Engineer: The site on this bacterial STAS domain-containing protein is mostly polar: helices and loops rich in arginine, glutamine and asparagine. How does an antibody Fv grip groups that water already serves well?

Target: MLKITTHADLERVTLELEGRVTGPWVEELKACWQRAASGNQQVGVILKEVTFVDEAGRKLLADMYRQRVTLAGAGCMTKAIIEEIIRGENLWRHISKK

Starting Fv: VH: EVQLQQPGPVLVKPGPSVKISCKASGFTITDYYIHWVKQSHGKSLEWIGLVDPYFDETYYNQQFKGKATLTVDTSSSTAYMDLNSLTSEDSAVYYCTRNRLRLSLLSVWGTGTTVTVSS VL: QIVLTQSPALMAASPGEKVTITCSVSSSSSFSYLHWYQQKSETSPKPWIYGTSNLASGVPVRFSGSGSGTSYSLTISSMEAEDAATYYCQQNYGDTVTFGGGTKLEIK

Here is the predicted structure of the unmutated complex.
Amino acid sequence: MLKITTHADLERVTLELEGRVTGPWVEELKACWQRAASGNQQVGVILKEVTFVDEAGRKLLADMYRQRVTLAGAGCMTKAIIEEIIRGENLWRHISKK
Amino acid sequence: EVQLQQPGPVLVKPGPSVKISCKASGFTITDYYIHWVKQSHGKSLEWIGLVDPYFDETYYNQQFKGKATLTVDTSSSTAYMDLNSLTSEDSAVYYCTRNRLRLSLLSVWGTGTTVTVSS
Amino acid sequence: QIVLTQSPALMAASPGEKVTITCSVSSSSSFSYLHWYQQKSETSPKPWIYGTSNLASGVPVRFSGSGSGTSYSLTISSMEAEDAATYYCQQNYGDTVTFGGGTKLEIK
Repeated sequence: MLKITTHADLERVTLELEGRVTGPWVEELKACWQRAASGNQQVGVILKEVTFVDEAGRKLLADMYRQRVTLAGAGCMTKAIIEEIIRGENLWRHISKK
Repeated sequence: EVQLQQPGPVLVKPGPSVKISCKASGFTITDYYIHWVKQSHGKSLEWIGLVDPYFDETYYNQQFKGKATLTVDTSSSTAYMDLNSLTSEDSAVYYCTRNRLRLSLLSVWGTGTTVTVSS
Repeated sequence: QIVLTQSPALMAASPGEKVTITCSVSSSSSFSYLHWYQQKSETSPKPWIYGTSNLASGVPVRFSGSGSGTSYSLTISSMEAEDAATYYCQQNYGDTVTFGGGTKLEIK
């Protein structure tokens, strides 16, 4: 189960995630971020208490990062997941610029 | 005030190229995607492509690959579109516009530049 | 890629009439959102409705947007002369942006 909490102001929308980013919850997260991204605000995602992210969830977070969504983790495990995603995307950009 | 400024109308001959500027003011250009849109007289809007000034990347509508080249000069906060090999079919109004994220609203539109290719 | 089909291409409405303009998307996504722009003669398009149902700044409350999946609409509850314009739907798909063909709305 994944809980998504939305905080919004005039300049930013922040999605706070708690639980597991797996299965049907990946599609729910996608819907939330697309709704948040439709307007004029900056978008950020905080993995507040996320215990697991499956392959589909990692691909979604990577896509969001590529589109300039900020990703942050609240603890060591979530920061490690985010660092892996960012490192992978930065490597892809470097290779693609050849 | 947030705006995208484009030059006024241009009249050009078939064959050479034209470069159209889009000057951003009131915002940091690297925080946004800059898109270009073609509108032929009495016709719909056609997306040409976008430039991402932060990652220095461009994405094109396949129909406009080879026709348009999109660039940005971040030091002057100006995006450019170069149209090559001009024909009468390139006669249109060309808009630049911005959005914050790939999925977001195209929130600010330039004033448009009318290009007339005389035949 | 996707095709956005607007219907009708051209219509007229009398003051006070309810107007509905539709936009059909050739390939569905349950979580896609659609934007609408208003364009009057000789001017740039204006943001009108974003994220399917949110009114842009300054848009009169007589306008509304709805839809999901492959079917979306823009509705004017009571037509006014100033609403005569061309309306375009727009959606992002992958790395590309696609506009609908437009609906020209005239006052009768």

Analyst: It needs close fit and hydrogen bonds to replace that water. Every structure and outcome here is inferred by computation, not measured. Numbering is sequential along each chain, and binder residues are marked heavy or light. Each step is compared with the template, the best design so far.

Engineer: Take heavy serine 104 to threonine, in CDR-H3. The serine pairs backbones with target Ala37 and rests against target Ser38.

Analyst: Predicted affinity falls sharply, and no reliable binding mode emerges. With the backbones so close, there may be no room for threonine's extra methyl.

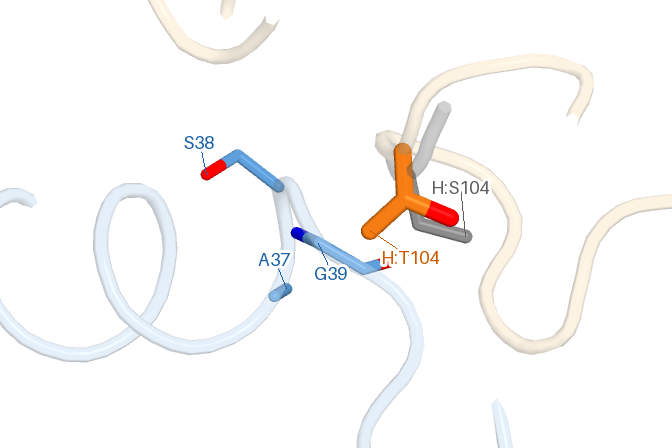
Heavy serine 104 to threonine, overlaid on the template's pose near target Ala37 and Ser38, with the old side chain gray, the new orange and the target blue. Dashes in these pictures mark polar contacts in a single prediction; the discussion ignores those that don't recur across predictions.

Engineer: What about heavy glutamate 57 to proline with light histidine 35 to valine? The glutamate forms a salt bridge with target Arg93, and the histidine contacts target Ser38.

Analyst: A large predicted loss, with the placement uncertain. Proline removes the charge and valine shortens the reach, so either could be responsible.

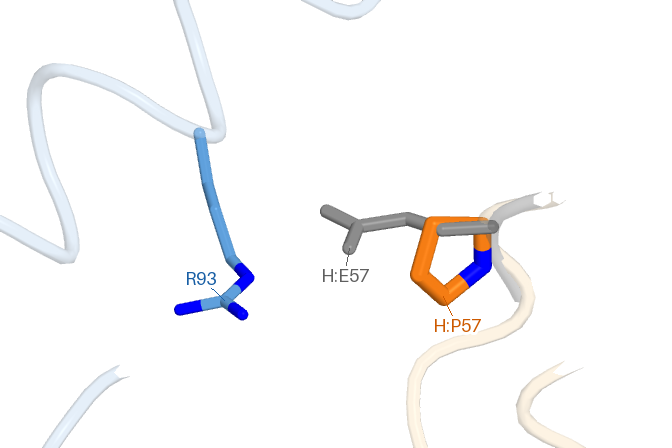
Heavy glutamate 57 to proline, overlaid on the template's pose near target Arg93.

Engineer: And heavy serine 104 to histidine with heavy serine 107 to lysine? The first lies against target Ala37 and Ser38; the second hydrogen-bonds to target Asn40.

Analyst: The calculation strongly disfavors the pair and settles on no clear complex. Both add bulk, which may crowd CDR-H3 off the target.

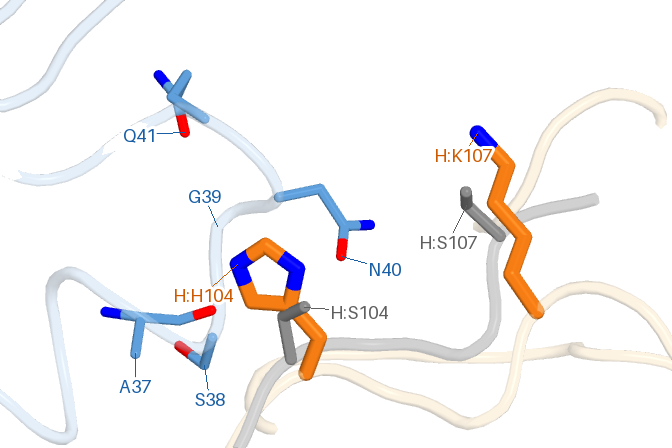
Heavy serine 104 to histidine and serine 107 to lysine, beside target Ala37 through Gln41.

Engineer: Suppose heavy serine 104 to histidine comes instead with heavy tyrosine 32 to leucine, where the tyrosine only grazes target Arg68.

Analyst: That underperforms badly in silico, again without a dependable pose. The shared histidine is the natural suspect, though neither step isolates it.

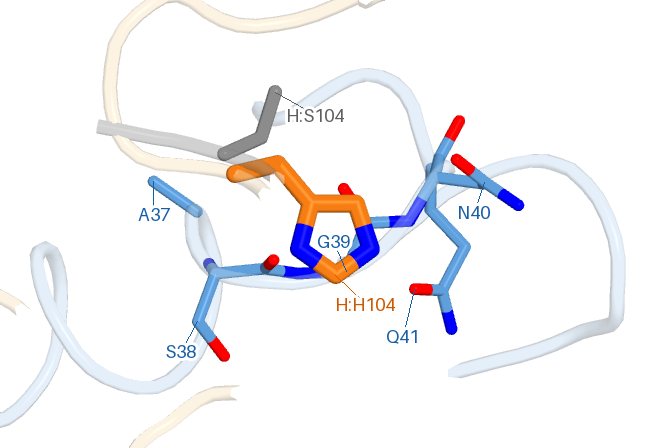
Heavy serine 104 to histidine, overlaid on the template's pose near target Ala37 through Gln41.

Engineer: How about heavy tyrosine 54 to tryptophan with light phenylalanine 31 to lysine? The tyrosine brushes target Arg68, and the phenylalanine brushes target Ala31 and Gln34.

Analyst: Predicted affinity falls, and the docking becomes unclear. Such faint original contacts don't explain the drop.

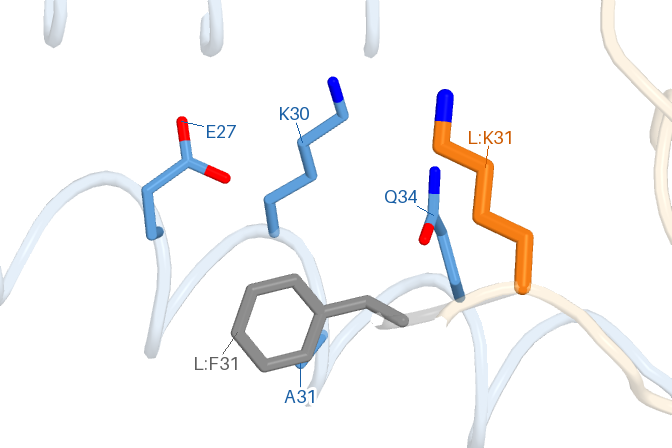
Light phenylalanine 31 to lysine, near target Ala31 and Gln34.

Engineer: Then heavy tyrosine 54 to glutamate, at the edge of target Arg68, with heavy serine 107 to threonine, at the hydrogen bond to target Asn40?

Analyst: The predicted loss is large, and no trustworthy arrangement results. Glutamate could pair with arginine in principle, but the lost ring or threonine's branching may cost more.

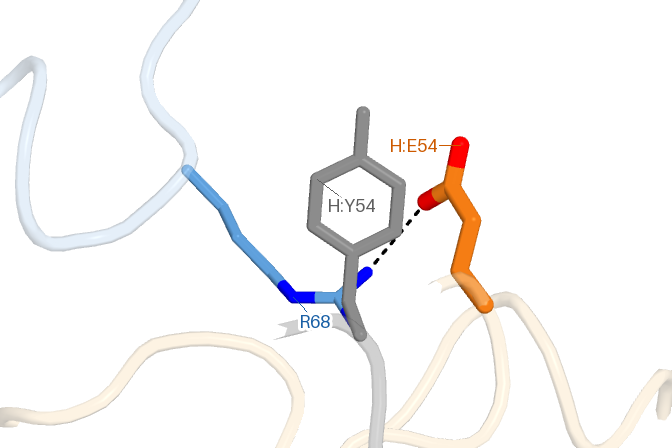
Heavy tyrosine 54 to glutamate, near target Arg68.

Engineer: Consider light tyrosine 33 to arginine. This CDR-L1 tyrosine lies on target Gln34 and Arg35 and hydrogen-bonds to the latter.

Analyst: It is heavily disfavored by the calculation, which leaves the binding mode unresolved. It probably gives up useful ring packing while setting a positive charge beside target Arg35.

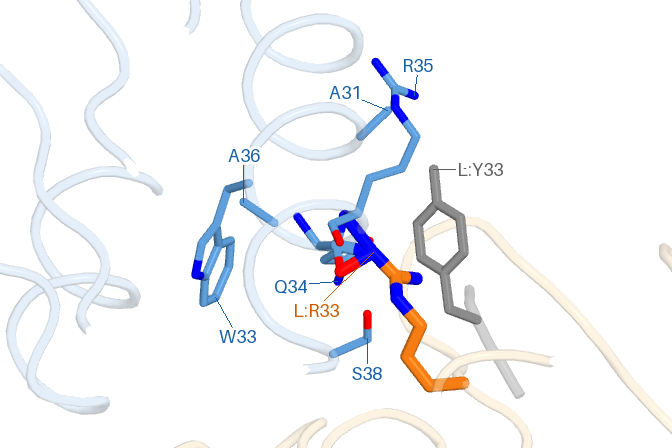
Light tyrosine 33 to arginine, near target Gln34 and Arg35.

Engineer: What of heavy glutamate 57 to aspartate with light tyrosine 50 to leucine? The glutamate pairs with target Arg93, and the framework tyrosine covers target Gly39.

Analyst: Predicted affinity drops steeply, with no convincing pose. Aspartate keeps the charge but may fall short of the arginine; the leucine could equally be at fault.

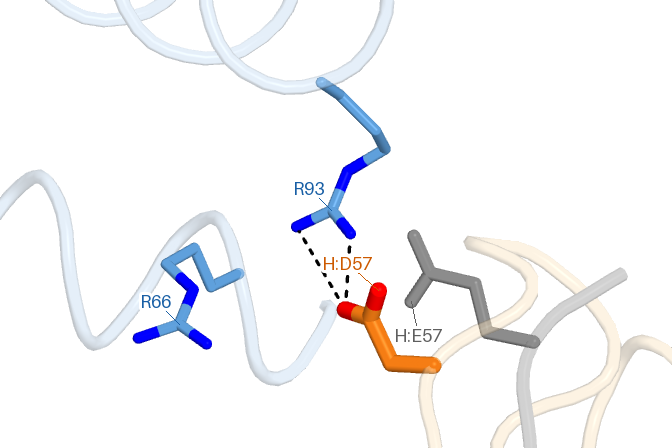
Heavy glutamate 57 to aspartate, near target Arg66 and Arg93.

Engineer: Next, heavy tyrosine 33 to phenylalanine with heavy leucine 105 to proline. The tyrosine sits against target Arg68, and the leucine's backbone bonds to that of target Ser38.

Analyst: This outperforms in silico and becomes the template. Heavy Phe33 contacts both target Gln67 and Arg68, while heavy Pro105 trades the backbone bond for packing on target Asn40. Heavy Glu57 switches its salt bridge from target Arg93 to Arg66, heavy Tyr54 gains a backbone hydrogen bond with target Arg93, and heavy Ser104 adds a bond to target Ala37's backbone. Proline may stiffen the loop helpfully, but the credit belongs to the pair.

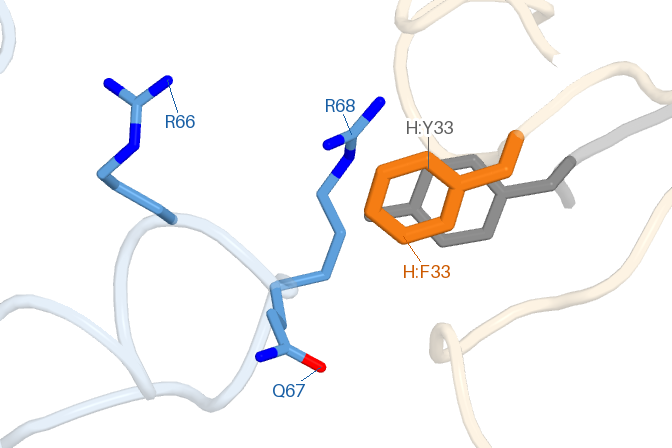
Heavy tyrosine 33 to phenylalanine, beside target Arg66, Gln67 and Arg68.

Engineer: From there, heavy asparagine 99 to serine with heavy leucine 101 to glycine? The asparagine has no steady target contact; the leucine nestles against target Ala37, Val43 and Arg68.

Analyst: A predicted gain, so both enter the template. Heavy Ser99 stays off the target, and heavy Gly101 just skims target Gln67. Heavy Arg100 picks up target Gln41, while heavy Ser104 loses its backbone pairing with target Ala37. The contacts hardly account for the gain; perhaps smaller residues let CDR-H3 settle more comfortably.

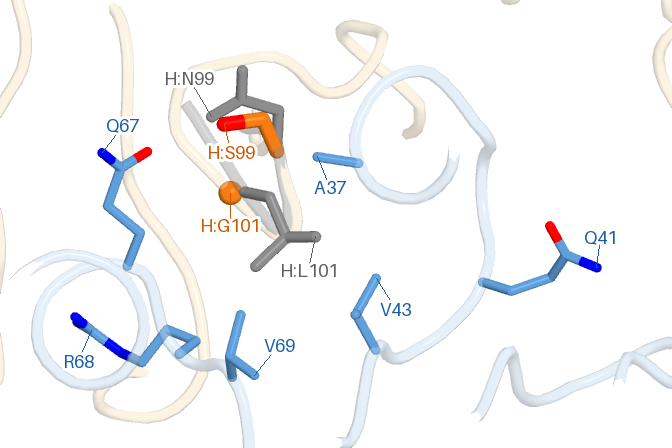
Heavy asparagine 99 to serine and leucine 101 to glycine, near target Ala37, Val43, Gln67 and Arg68.

Engineer: And heavy aspartate 31 to alanine with heavy phenylalanine 33 to tryptophan? The aspartate now only grazes target Arg68; the ring contacts target Gln67 and Arg68.

Analyst: Predicted affinity falls a long way. Heavy Ala31 still grazes target Arg68, but heavy Trp33 keeps only target Gln67, and light Phe31 leaves target Ser38. New contacts elsewhere don't compensate. The larger ring may fit poorly, or the negative charge near the arginine may be missed.

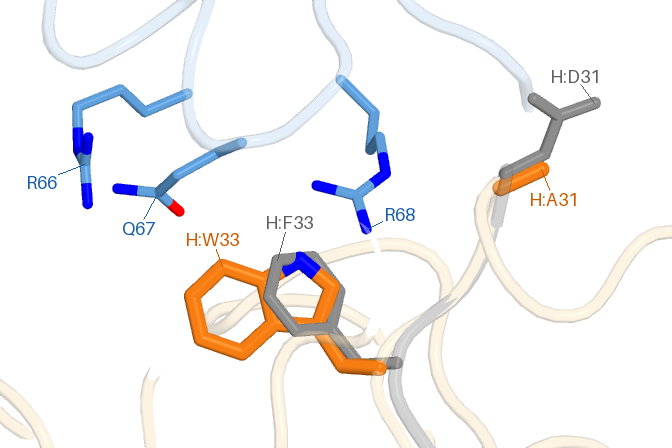
Heavy aspartate 31 to alanine and phenylalanine 33 to tryptophan, beside target Gln67 and Arg68.

Engineer: What about light tyrosine 50 to asparagine? In this template, the tyrosine lies over target Gly39 and Asn40.

Analyst: The calculation favors it, and it joins the template. Light Asn50 makes only glancing contact with target Ser38 and Asn40. A compact polar side chain plausibly suits this polar turn better than a bulky hydrophobic one.

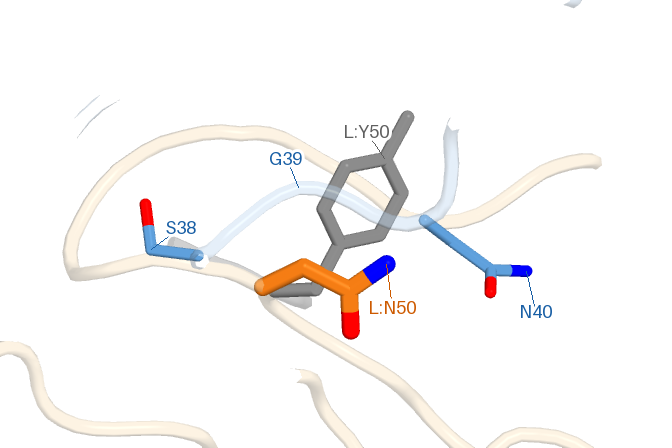
Light tyrosine 50 to asparagine, beside target Ser38, Gly39 and Asn40.

Engineer: Take heavy arginine 100 to threonine. The arginine hydrogen-bonds to target Asn40's backbone and leans on target Gln41.

Analyst: That brings a large predicted loss. Heavy Thr100 keeps the bond but contacts target Gln42 instead of Gln41, and heavy Phe55 gains target Tyr65. Arginine's reach or charge seems to matter beyond the hydrogen bond.

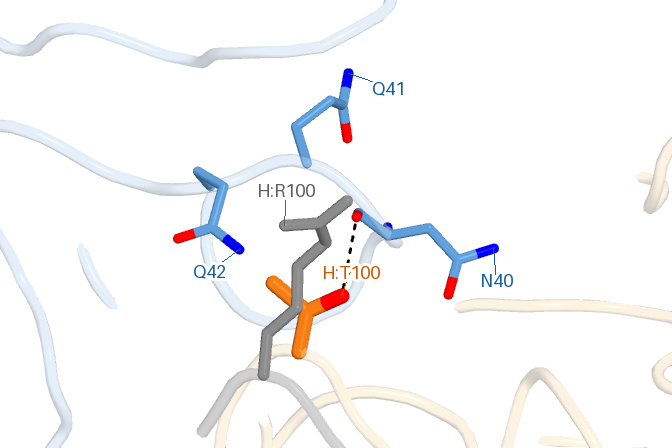
Heavy arginine 100 to threonine, beside target Asn40, Gln41 and Gln42.

Engineer: How does heavy serine 107 to arginine fare? The serine now only brushes target Asn40.

Analyst: It underperforms by a wide margin in silico. Heavy Arg107 presses on target Asn40, but heavy Arg100 shifts from target Gln41 to a hydrogen bond with Gln42, and heavy Glu57 loses target Trp92. The added bulk may displace its neighbors, consistent with the earlier lysine and threonine variants.

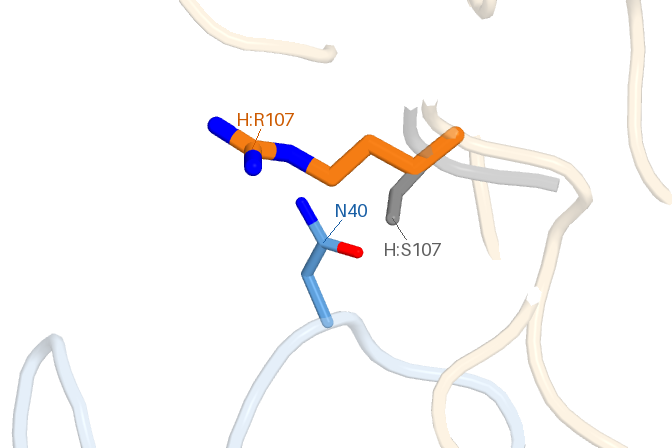
Heavy serine 107 to arginine, beside target Asn40.

Engineer: And heavy arginine 100 to tyrosine with heavy serine 104 to alanine? The arginine engages target Asn40 and Gln41; the serine bonds to target Ala37's backbone.

Analyst: Predicted affinity falls. Heavy Tyr100 spreads across target Asn40, Gln41 and Gln42 without the hydrogen bond. Heavy Ala104 pairs backbones with target Ala37, and heavy Arg102 loses its bond to target Gln67. Alanine apparently fits, but the added packing may not repay the lost polar groups.

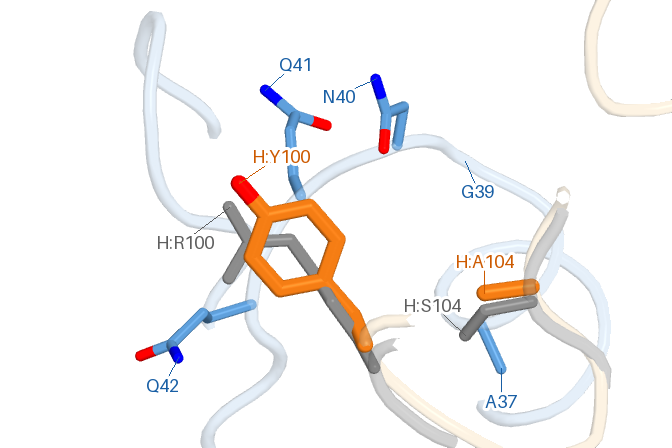
Heavy arginine 100 to tyrosine and serine 104 to alanine, near target Ala37 and Asn40 through Gln42.

Engineer: What about heavy phenylalanine 33 to tyrosine with light tyrosine 33 to isoleucine? The heavy ring touches target Gln67 and Arg68; the light ring touches target Gln34, Arg35 and Ser38.

Analyst: The pair is strongly disfavored by the calculation. Heavy Tyr33 loses target Gln67, and light Ile33 loses target Arg35. Heavy Glu57 again pairs with target Arg93, while heavy Tyr54 lets go of target Asn90 and Arg93. Either substitution could be undoing a useful fit.

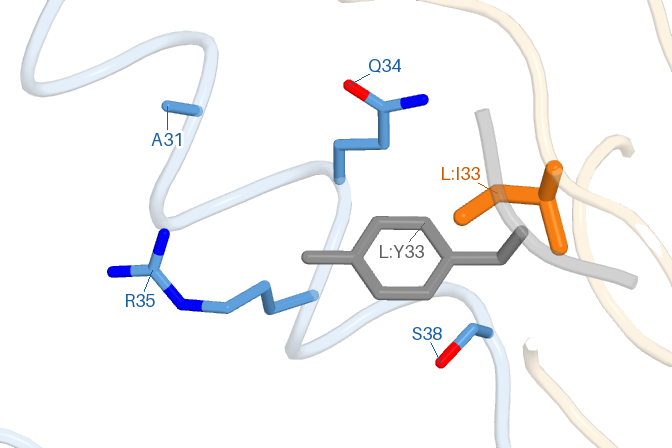
Light tyrosine 33 to isoleucine, beside target Gln34, Arg35 and Ser38.

Engineer: Which design comes out best overall?

Analyst: The template carrying heavy Phe33, Ser99, Gly101 and Pro105 with light Asn50. Its predicted affinity is far above the start's, and its modelled interface is confident.

Final Fv: VH: EVQLQQPGPVLVKPGPSVKISCKASGFTITDYFIHWVKQSHGKSLEWIGLVDPYFDETYYNQQFKGKATLTVDTSSSTAYMDLNSLTSEDSAVYYCTRSRGRLSPLSVWGTGTTVTVSS VL: QIVLTQSPALMAASPGEKVTITCSVSSSSSFSYLHWYQQKSETSPKPWINGTSNLASGVPVRFSGSGSGTSYSLTISSMEAEDAATYYCQQNYGDTVTFGGGTKLEIK

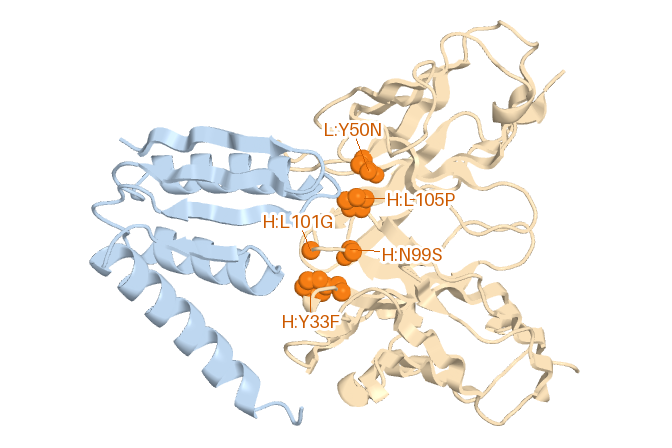
The whole final complex, with the target pale blue, the binder pale orange and side chains that differ from the start as orange spheres.

Engineer: So what does this target want?

Analyst: The predictions favor acids and rings around its arginines: heavy Asp52 and Phe33 at target Arg68, heavy Glu57 at target Arg66, heavy Tyr54 and Phe55 at target Arg93, and light Tyr33 at target Arg35. In CDR-H3, heavy Leu103 supplies hydrophobic packing against target Trp33 and Ala37, while heavy Arg100 and Arg102 hydrogen-bond to target Asn40 and Gln67.

Around target Ala37 through Asn40, they favor compact residues: heavy Ser104, Pro105 and Ser107, and light Asn50. Heavy Phe33, Ser99, Gly101 and Pro105 are supported only as members of pairs. The predictions argue against enlarging heavy Ser104 or Ser107, shortening heavy Arg100, or replacing light Tyr33 with a positive charge.